Mutating a nanobody against a GYF domain-containing protein

The target, a GYF domain-containing protein from a Cloacimonadota bacterium: MSKWIYTKDGKNYGPMKVAKIAKAIFNSELELNDYILSAETQTWHKIKDIPEIMDIIHKPRRKHLFEDIDDSLLEEETED

The starting nanobody, numbered sequentially rather than by an antibody scheme: QVQLVESGGGLVQVGGSLRLSCVVSGSISSNSVFGWYRQAPGKRREMVADIDSSGSTDYAGSVKGRFTISRDNAKKTSYLQMNNVKPEDTGVYYCRLLSGGSYWGQGTQVTVSS

In silico complex, binder last:
């Protein structure tokens, strides 16, 4: 049950679950190269390196079903 | 209190090199991250490079192969080596530290001239 904190414009948001982090990414409040803080470990992690979050973001590949996934930048290897 | 001071900015010719430094005053956690960001006039601040405590680096595609980020943990300093600079590299460069909290420097101007 991971909880995360992010900082934007000097304000902290969280701790929050991965679903809310994913929502922040979809709303362009966060980008994949942004760092967020694990509330559990107090360590900073780059979003694109967090499998639990990337799995949620790559779930919209269901919305992306018209296209062969072989050449997608969001390829499904390990769902990084 | 953590403060970041950037230095090394200035005027550099197209194709030239410049080295930026960011010195941290205060405590740095063992899992800290240094980042360099830049903002050109009329554009959003963008990530240029970052380096974690293990030395793992990442770069924006526009600077990959030309810029190198490094850190010296004993000096609490990060460096951005800018090689083969282009006019589009002009902007204010900001150092960022992730160490318990998220901290920003005040920025240093880099101007690339022909």
């Amino acid at each position: 049950m991971s909880k995360w904190i992010y900082t934007k414009d000097g304000k902290n948001y969280g701790p929050m679950k991965v679903a809310k982090i994913a929502k922040a990414i979809f709303n362009s409040e966060l980008e994949l190269n942004d760092y967020i803080l694990s509330a559990e470990t107090q360590t900073w992690h780059k979003i694109k390196d967090i499998p639990e979050i990337m799995d949620i973001i790559h779930k919209p590949r269901r919305k992306h079903l018209f296209e062969d996934i072989d050449d997608s930048l969001l390829e499904e290897e390990t769902e990084d | 209190q953590v403060q970041l001071v950037e230095s090394g900015g200035g005027l550099v010719q197209v194709g030239g090199s410049l080295r930026l430094s960011c010195v941290v005053s205060g405590s740095i956690s063992s899992n800290s991250v240094f980042g360099w960001y830049r903002q050109a006039p009329g554009k959003r601040r963008e990530m240029v490079a970052d380096i974690d405590s293990s030395g793992s680096t990442d770069y924006a595609g526009s600077v990959k192969g030309r810029f190198t980020i490094s850190r010296d943990n004993a000096k609490k300093t990060s460096y951005l080596q800018m090689n083969n600079v282009k006019p589009e590299d002009t902007g204010v460069y900001y150092c960022r530290l992730l160490s318990g909290g998220s901290y920003w420097g005040q920025g240093t101007q880099v101007t690339v001239s022909s």

All structures and binding outcomes here were computed, not measured.

Trial 1. The Val33→Ile, Asp58→Trp, Leu98→Gly variant of the binder was predicted to lose affinity. In the starting design, Val33 in CDR1 lay against target Tyr35, Asp58 in CDR2 formed salt bridges with target Lys46 and Lys48, and Leu98 in CDR3 rested on target Tyr35 and Trp44. The variant could not be placed reliably. Losing charge pairing and nonpolar packing probably hurt, but no single mutation could be blamed.

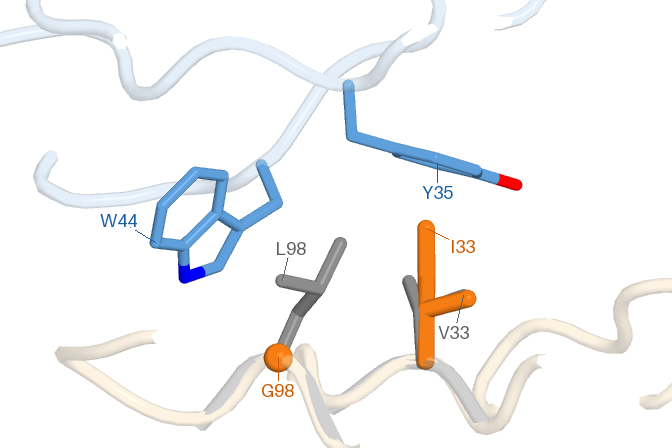
Val33→Ile and Leu98→Gly overlaid on the earlier pose near target Tyr35 and Trp44, with old side chains gray, new ones orange and target residues blue. In every panel, a dashed line is a polar contact in that particular model; the description keeps to bonds found in a majority of the models.

Trial 2. The prediction was that Asp50→Gly weakened binding. This CDR2 aspartate had packed against and hydrogen-bonded to target Tyr35 while pairing with target Lys46. Glycine has no side chain for either job, which probably explained why no dependable complex emerged.

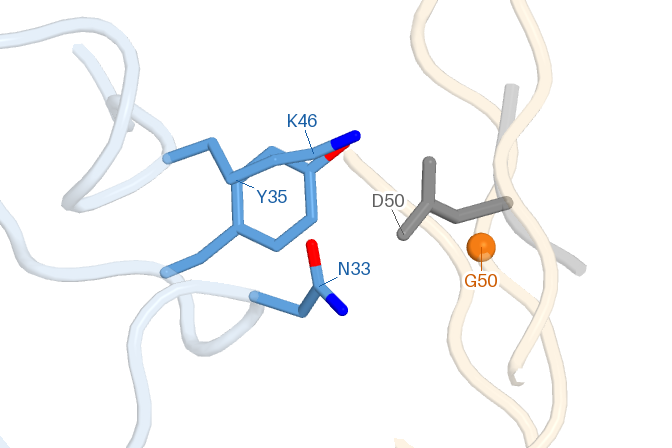
Asp50→Gly beside target Asn33, Tyr35 and Lys46.

Trial 3. With Asp58→Asn, Leu98→Val and Gly100→Ser, the binder was expected to grip the target worse. Its placement became uncertain. Asparagine lacked the charge that had paired with target Lys46 and Lys48, and valine had less reach toward target Tyr35 and Trp44. Gly100 in CDR3 had only grazed target Leu37 and Trp44, though any of the three mutations could have contributed.

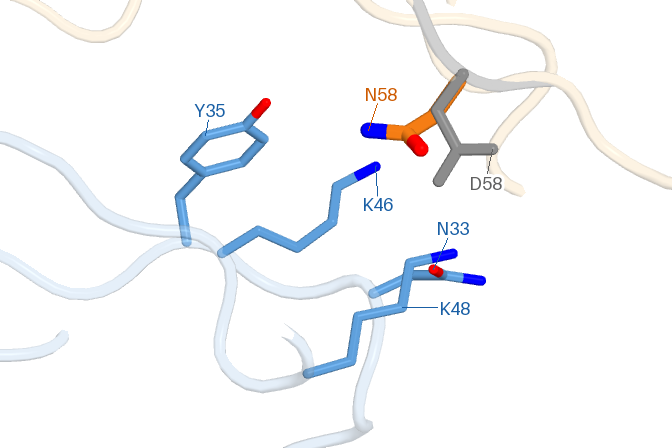
Asp58→Asn overlaid on the earlier pose near target Tyr35, Lys46 and Lys48.

Trial 4. The Leu98→Ile variant was dropped, with weaker predicted binding. Leucine had lain against target Tyr35 and Trp44, whereas its isomer gave no convincing binding mode. Isoleucine branches closer to the backbone, so shape, and not just hydrophobicity, seemed to matter beside these rings.

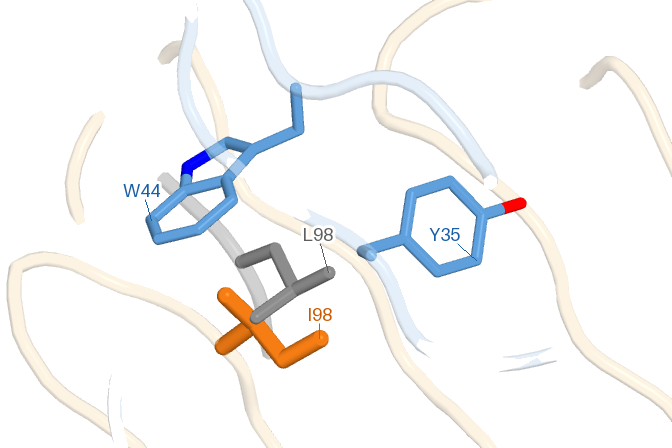
Leu98→Ile beside target Tyr35 and Trp44.

Trial 5. The Val33→Asn variant lost predicted affinity. Valine had offered a small nonpolar surface to target Tyr35, and with asparagine the binder's position was unresolved. An amide is costly to bury without hydrogen-bond partners, which may have been the difficulty.

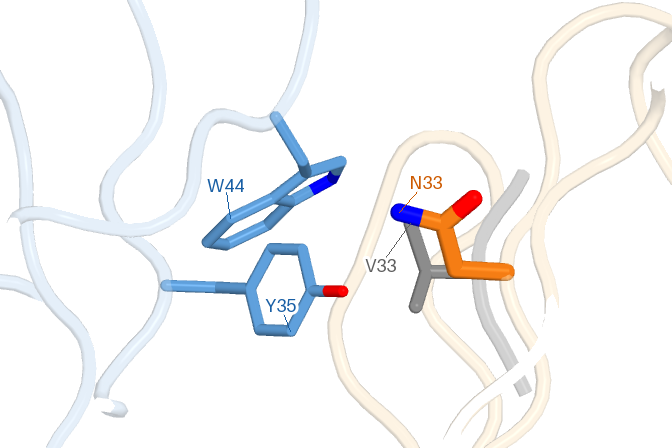
Val33→Asn beside target Tyr35 and Trp44.

Trial 6. The expectation was that Ser102→Arg weakened binding, so the starting design remained the running best. The small CDR3 serine had sat against target Trp44. A long, charged arginine may have crowded that spot, although there was no trustworthy complex to confirm it.

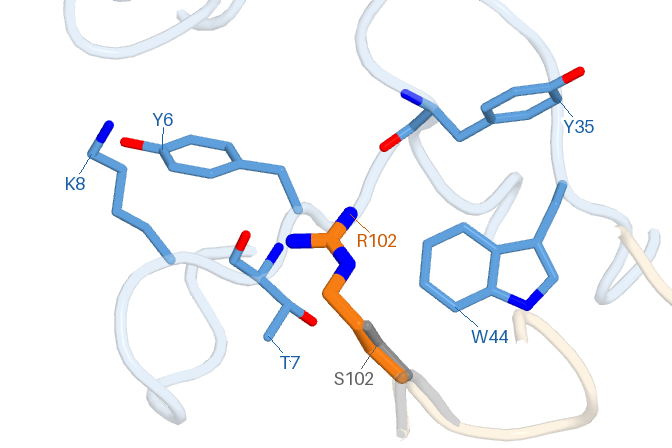
Ser102→Arg overlaid on the earlier pose near target Thr7, Lys8 and Trp44.

Trial 7. With Asn31→His, Asp58→His and Leu98→Tyr, the binder was predicted to grip the target far better, and it became the running best. His31 in CDR1 kept asparagine's contact with target Thr43. His58 gave up the salt bridges, instead lying against target Lys46 and hydrogen-bonding to target Asp49. Tyr98 retained the packing against target Tyr35 and Trp44 and added a hydrogen bond to the Tyr35 backbone, a combination suited to an aromatic ring with a polar tip. Elsewhere, binder Arg96 gained a salt bridge with target Asp34, and binder Ser99 a backbone hydrogen bond to target Trp44. The credit belonged to the mutations as a set.

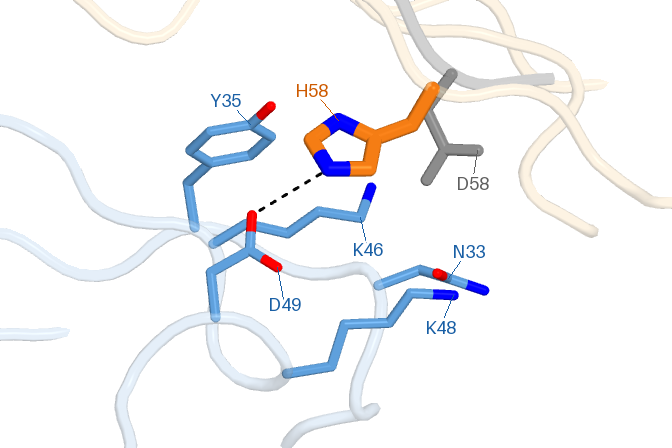
Asp58→His beside target Tyr35, Lys46, Lys48 and Asp49.

Trial 8. The Tyr98→Val variant was discarded, with far weaker computed binding. No reliable pose remained. Valine presumably could neither cover target Tyr35 and Trp44 as tyrosine had nor replace its hydrogen bond to the target backbone. This lone mutation suggested that the running best depended heavily on Tyr98.

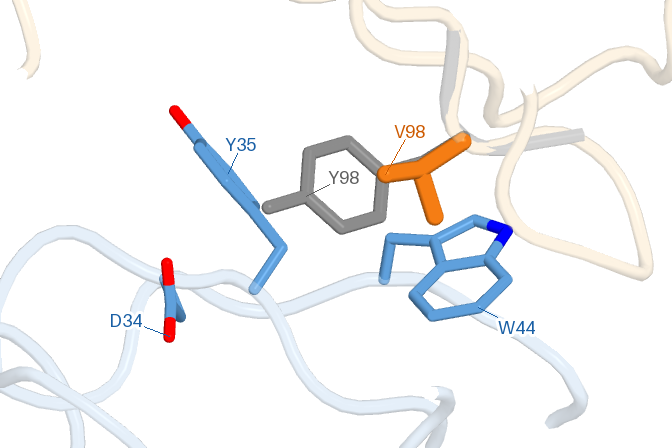
Tyr98→Val overlaid on the earlier pose near target Asp34, Tyr35 and Trp44.

Trial 9. The Gly101→Asn variant gained predicted affinity and became the running best. Glycine in CDR3 had only brushed target Trp44, whereas asparagine reached a target loop, touching Gly10 and hydrogen-bonding to its backbone. An amide suits the accessible backbone around a glycine. Binder His31 also gained packing against target Trp44 and a hydrogen bond to its backbone. These gains apparently outweighed the loss of binder Ser99's bond to target Trp44 and binder Ser102's contact with target Thr7.

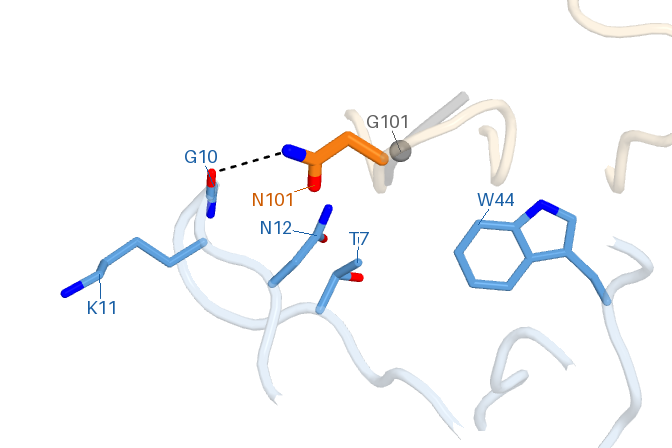
Gly101→Asn beside target Gly10, Lys11, Asn12 and Trp44.

Trial 10. The prediction was that Gly100→Ser left binding about unchanged, and it was not carried forward. Glycine had skimmed target Asn12 and Trp44, while serine made no lasting contact. The binder's Ser99 and Ser102 contacts returned, but His31 lost its hold on target Trp44, and Asn101 its hydrogen bond to target Gly10. The exchanges may have roughly cancelled.

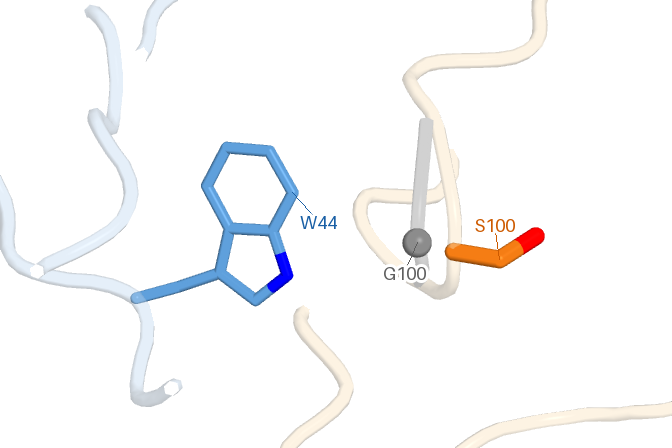
Gly100→Ser beside target Trp44.

Trial 11. With His31→Thr, His58→Asp and Tyr98→Leu, the binder's modelled grip was far worse. The mutations removed the histidine lying against target Thr43 and Trp44, the histidine bonded to target Asp49, and the tyrosine bonded to target Tyr35. No credible complex was found. Losing Tyr98 was a plausible cause, given trial 8, but the histidines' shares could not be separated.

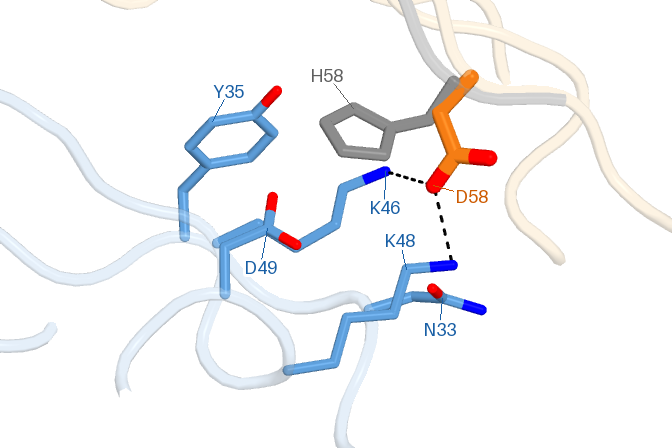
His58→Asp beside target Tyr35, Lys46, Lys48 and Asp49.

Trial 12. The Phe34→Tyr variant was kept as the running best, with stronger predicted binding. Neither side chain at this CDR1 position made a persistent contact with the target, although binder Ser102 regained its contact with target Thr7. The effect may have been indirect, and the contacts did not fully explain it.

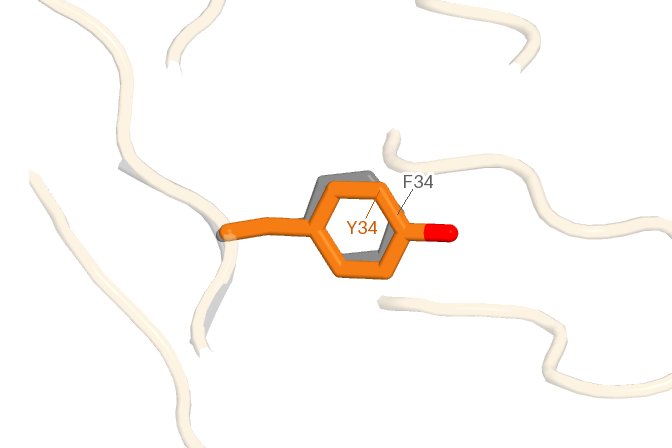
Phe34→Tyr, with no target residue close enough to be drawn.

Trial 13. The Ser99→Asp variant lost much of its predicted affinity. This CDR3 serine had made only glancing contact with target Trp44, yet aspartate left the binder without a well-defined position. A negative charge may have been poorly tolerated near the ring, or may have disturbed the loop beside binder Tyr98.

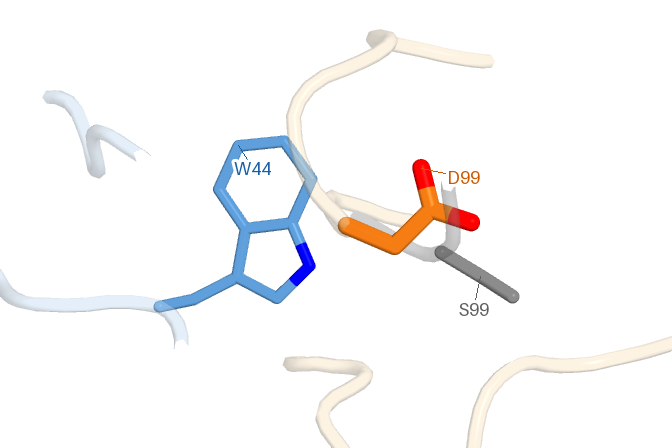
Ser99→Asp overlaid on the earlier pose near target Trp44.

Trial 14. The expectation was that Val33→Leu, Ser99→Met and Gly100→Leu together greatly weakened binding. Val33 had nestled against target Tyr35 and Trp44, while the other two lay at the fringe of the interface. Every replacement was larger, making crowding a possible cause, but the variant's placement was too uncertain to tell.

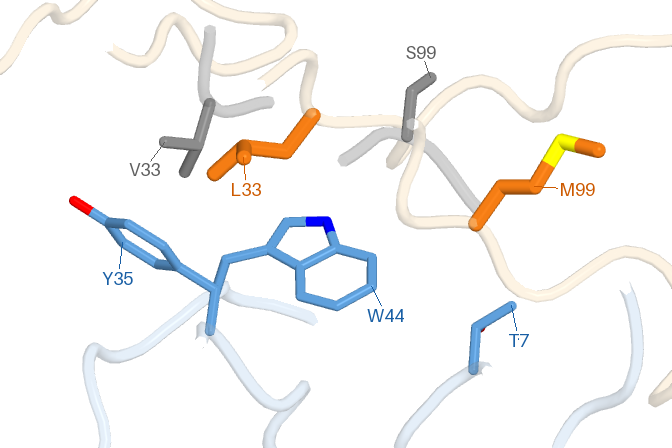
Val33→Leu and Ser99→Met beside target Thr7, Tyr35 and Trp44.

Trial 15. With Gly100→Ser, now in the design carrying Tyr34, the binder was predicted to grip the target worse. Serine again gave up glycine's faint contacts with target Asn12 and Trp44, and binder Ser99 again recovered its backbone hydrogen bond to Trp44. The contacts did not explain the difference from trial 10, a reminder that an outcome need not transfer between backgrounds.

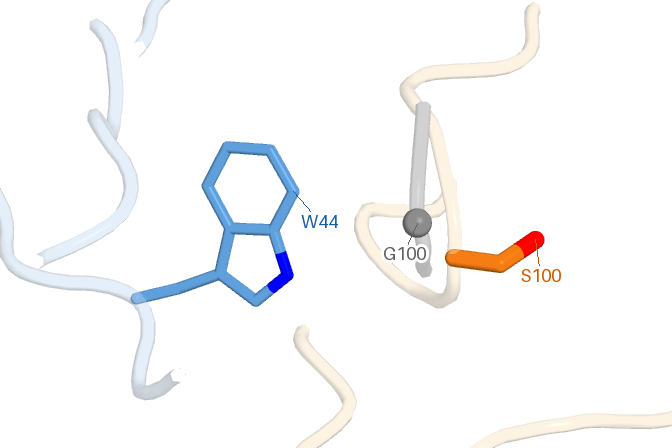
Gly100→Ser near target Trp44.

Trial 16. The Gly100→Arg variant was set aside, with weaker computed binding. Despite its length, arginine only grazed target Asn12. Binder Ser99 regained its backbone bond to target Trp44, but binder His31 lost both its packing and its hydrogen bond there, perhaps a poor exchange.

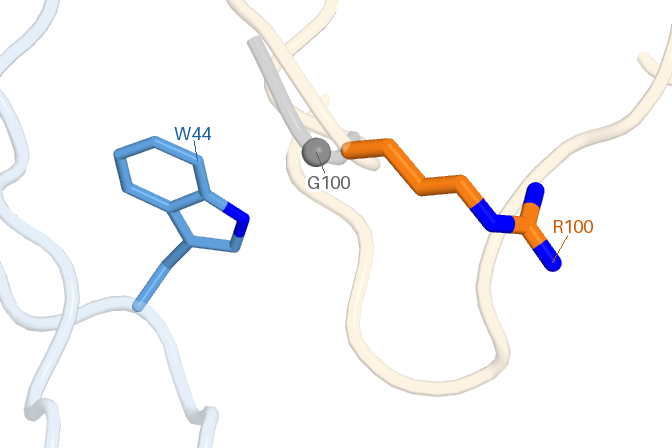
Gly100→Arg beside target Trp44.

Trial 17. The His31→Thr, Val33→Ile, Gly100→Asp variant suffered a large loss of predicted affinity. Thr31 scarcely reached target Trp44 and lacked histidine's contact with target Thr43. Ile33 kept target Tyr35 but lost Trp44, and Asp100 found no consistent partner. The binder shifted, and its His58 no longer bonded to target Asp49. A looser fit around Trp44 probably contributed, though no mutation was isolated.

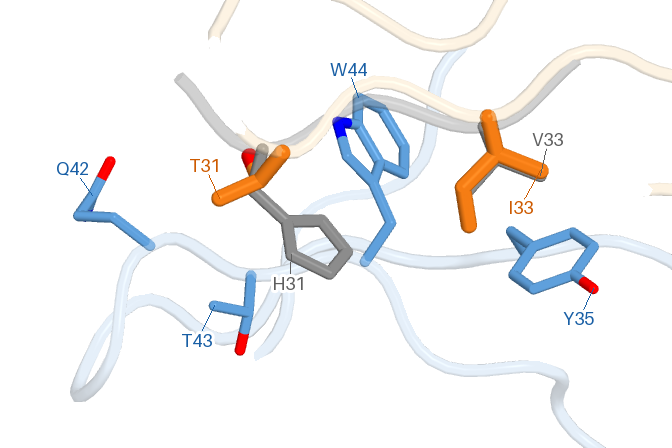
His31→Thr and Val33→Ile beside target Tyr35, Gln42, Thr43 and Trp44.

Trial 18. The prediction was that Arg96→Gln, Tyr98→Ser and Asn101→Leu together sharply weakened binding. CDR3 lost the charge that had paired with target Asp34, the ring that had covered target Tyr35 and Trp44, and the amide beside target Gly10. No reliable arrangement remained, and any of these losses could have mattered.

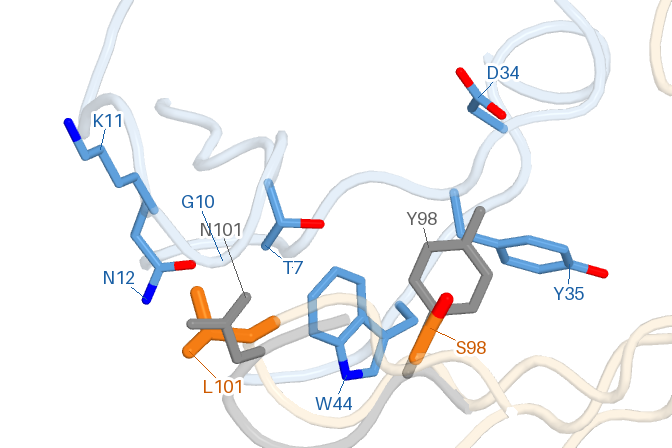
Asn101→Leu and Tyr98→Ser overlaid on the earlier pose near target Gly10, Asp34, Tyr35 and Trp44.

The overall best design came from trial 12 and carried Asn31→His, Phe34→Tyr, Asp58→His, Leu98→Tyr and Gly101→Asn. It was predicted to bind far better than the start, and its interface was modelled with confidence.

Its sequence: QVQLVESGGGLVQVGGSLRLSCVVSGSISSHSVYGWYRQAPGKRREMVADIDSSGSTHYAGSVKGRFTISRDNAKKTSYLQMNNVKPEDTGVYYCRLYSGNSYWGQGTQVTVSS

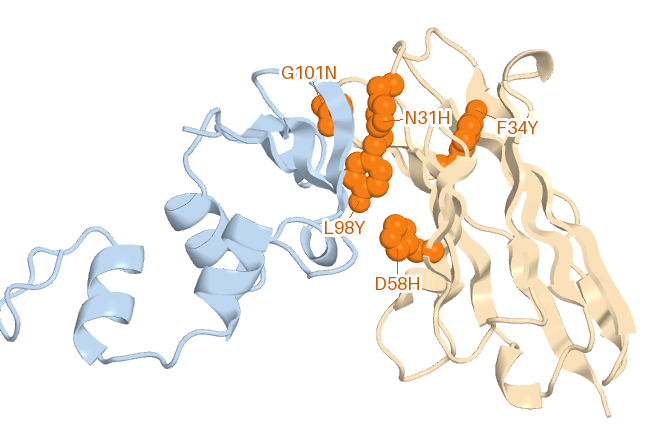
The whole final complex, with the target pale blue, the binder pale orange and side chains that differ from the start as orange spheres.

The predictions favored a binder fitted closely around target Tyr35 and Trp44. That meant tyrosine at binder position 98 for aromatic packing and a bond to the target backbone, a small nonpolar valine at 33, and aspartate at 50 to engage target Tyr35 and Lys46. Histidines at 31 and 58, introduced only together with Tyr98, supplied packing and hydrogen bonds, the first at target Thr43 and Trp44, the second at target Tyr35, Lys46 and Asp49.

Around that core, the favored design had a positive Arg96 opposite target Asp34, the amide of Asn101 at target Gly10, a small Ser102 against target Thr7, and the untested framework Met47 against target Asn33. Binder Tyr34 helped without a steady contact of its own. The predictions disfavored aliphatic replacements for Tyr98, removal of the Asp50 side chain, asparagine at 33, aspartate at 99 and arginine at 102. Larger residues at 33 fared poorly, though they were tried only in combinations, and nothing tried at 100 improved on glycine.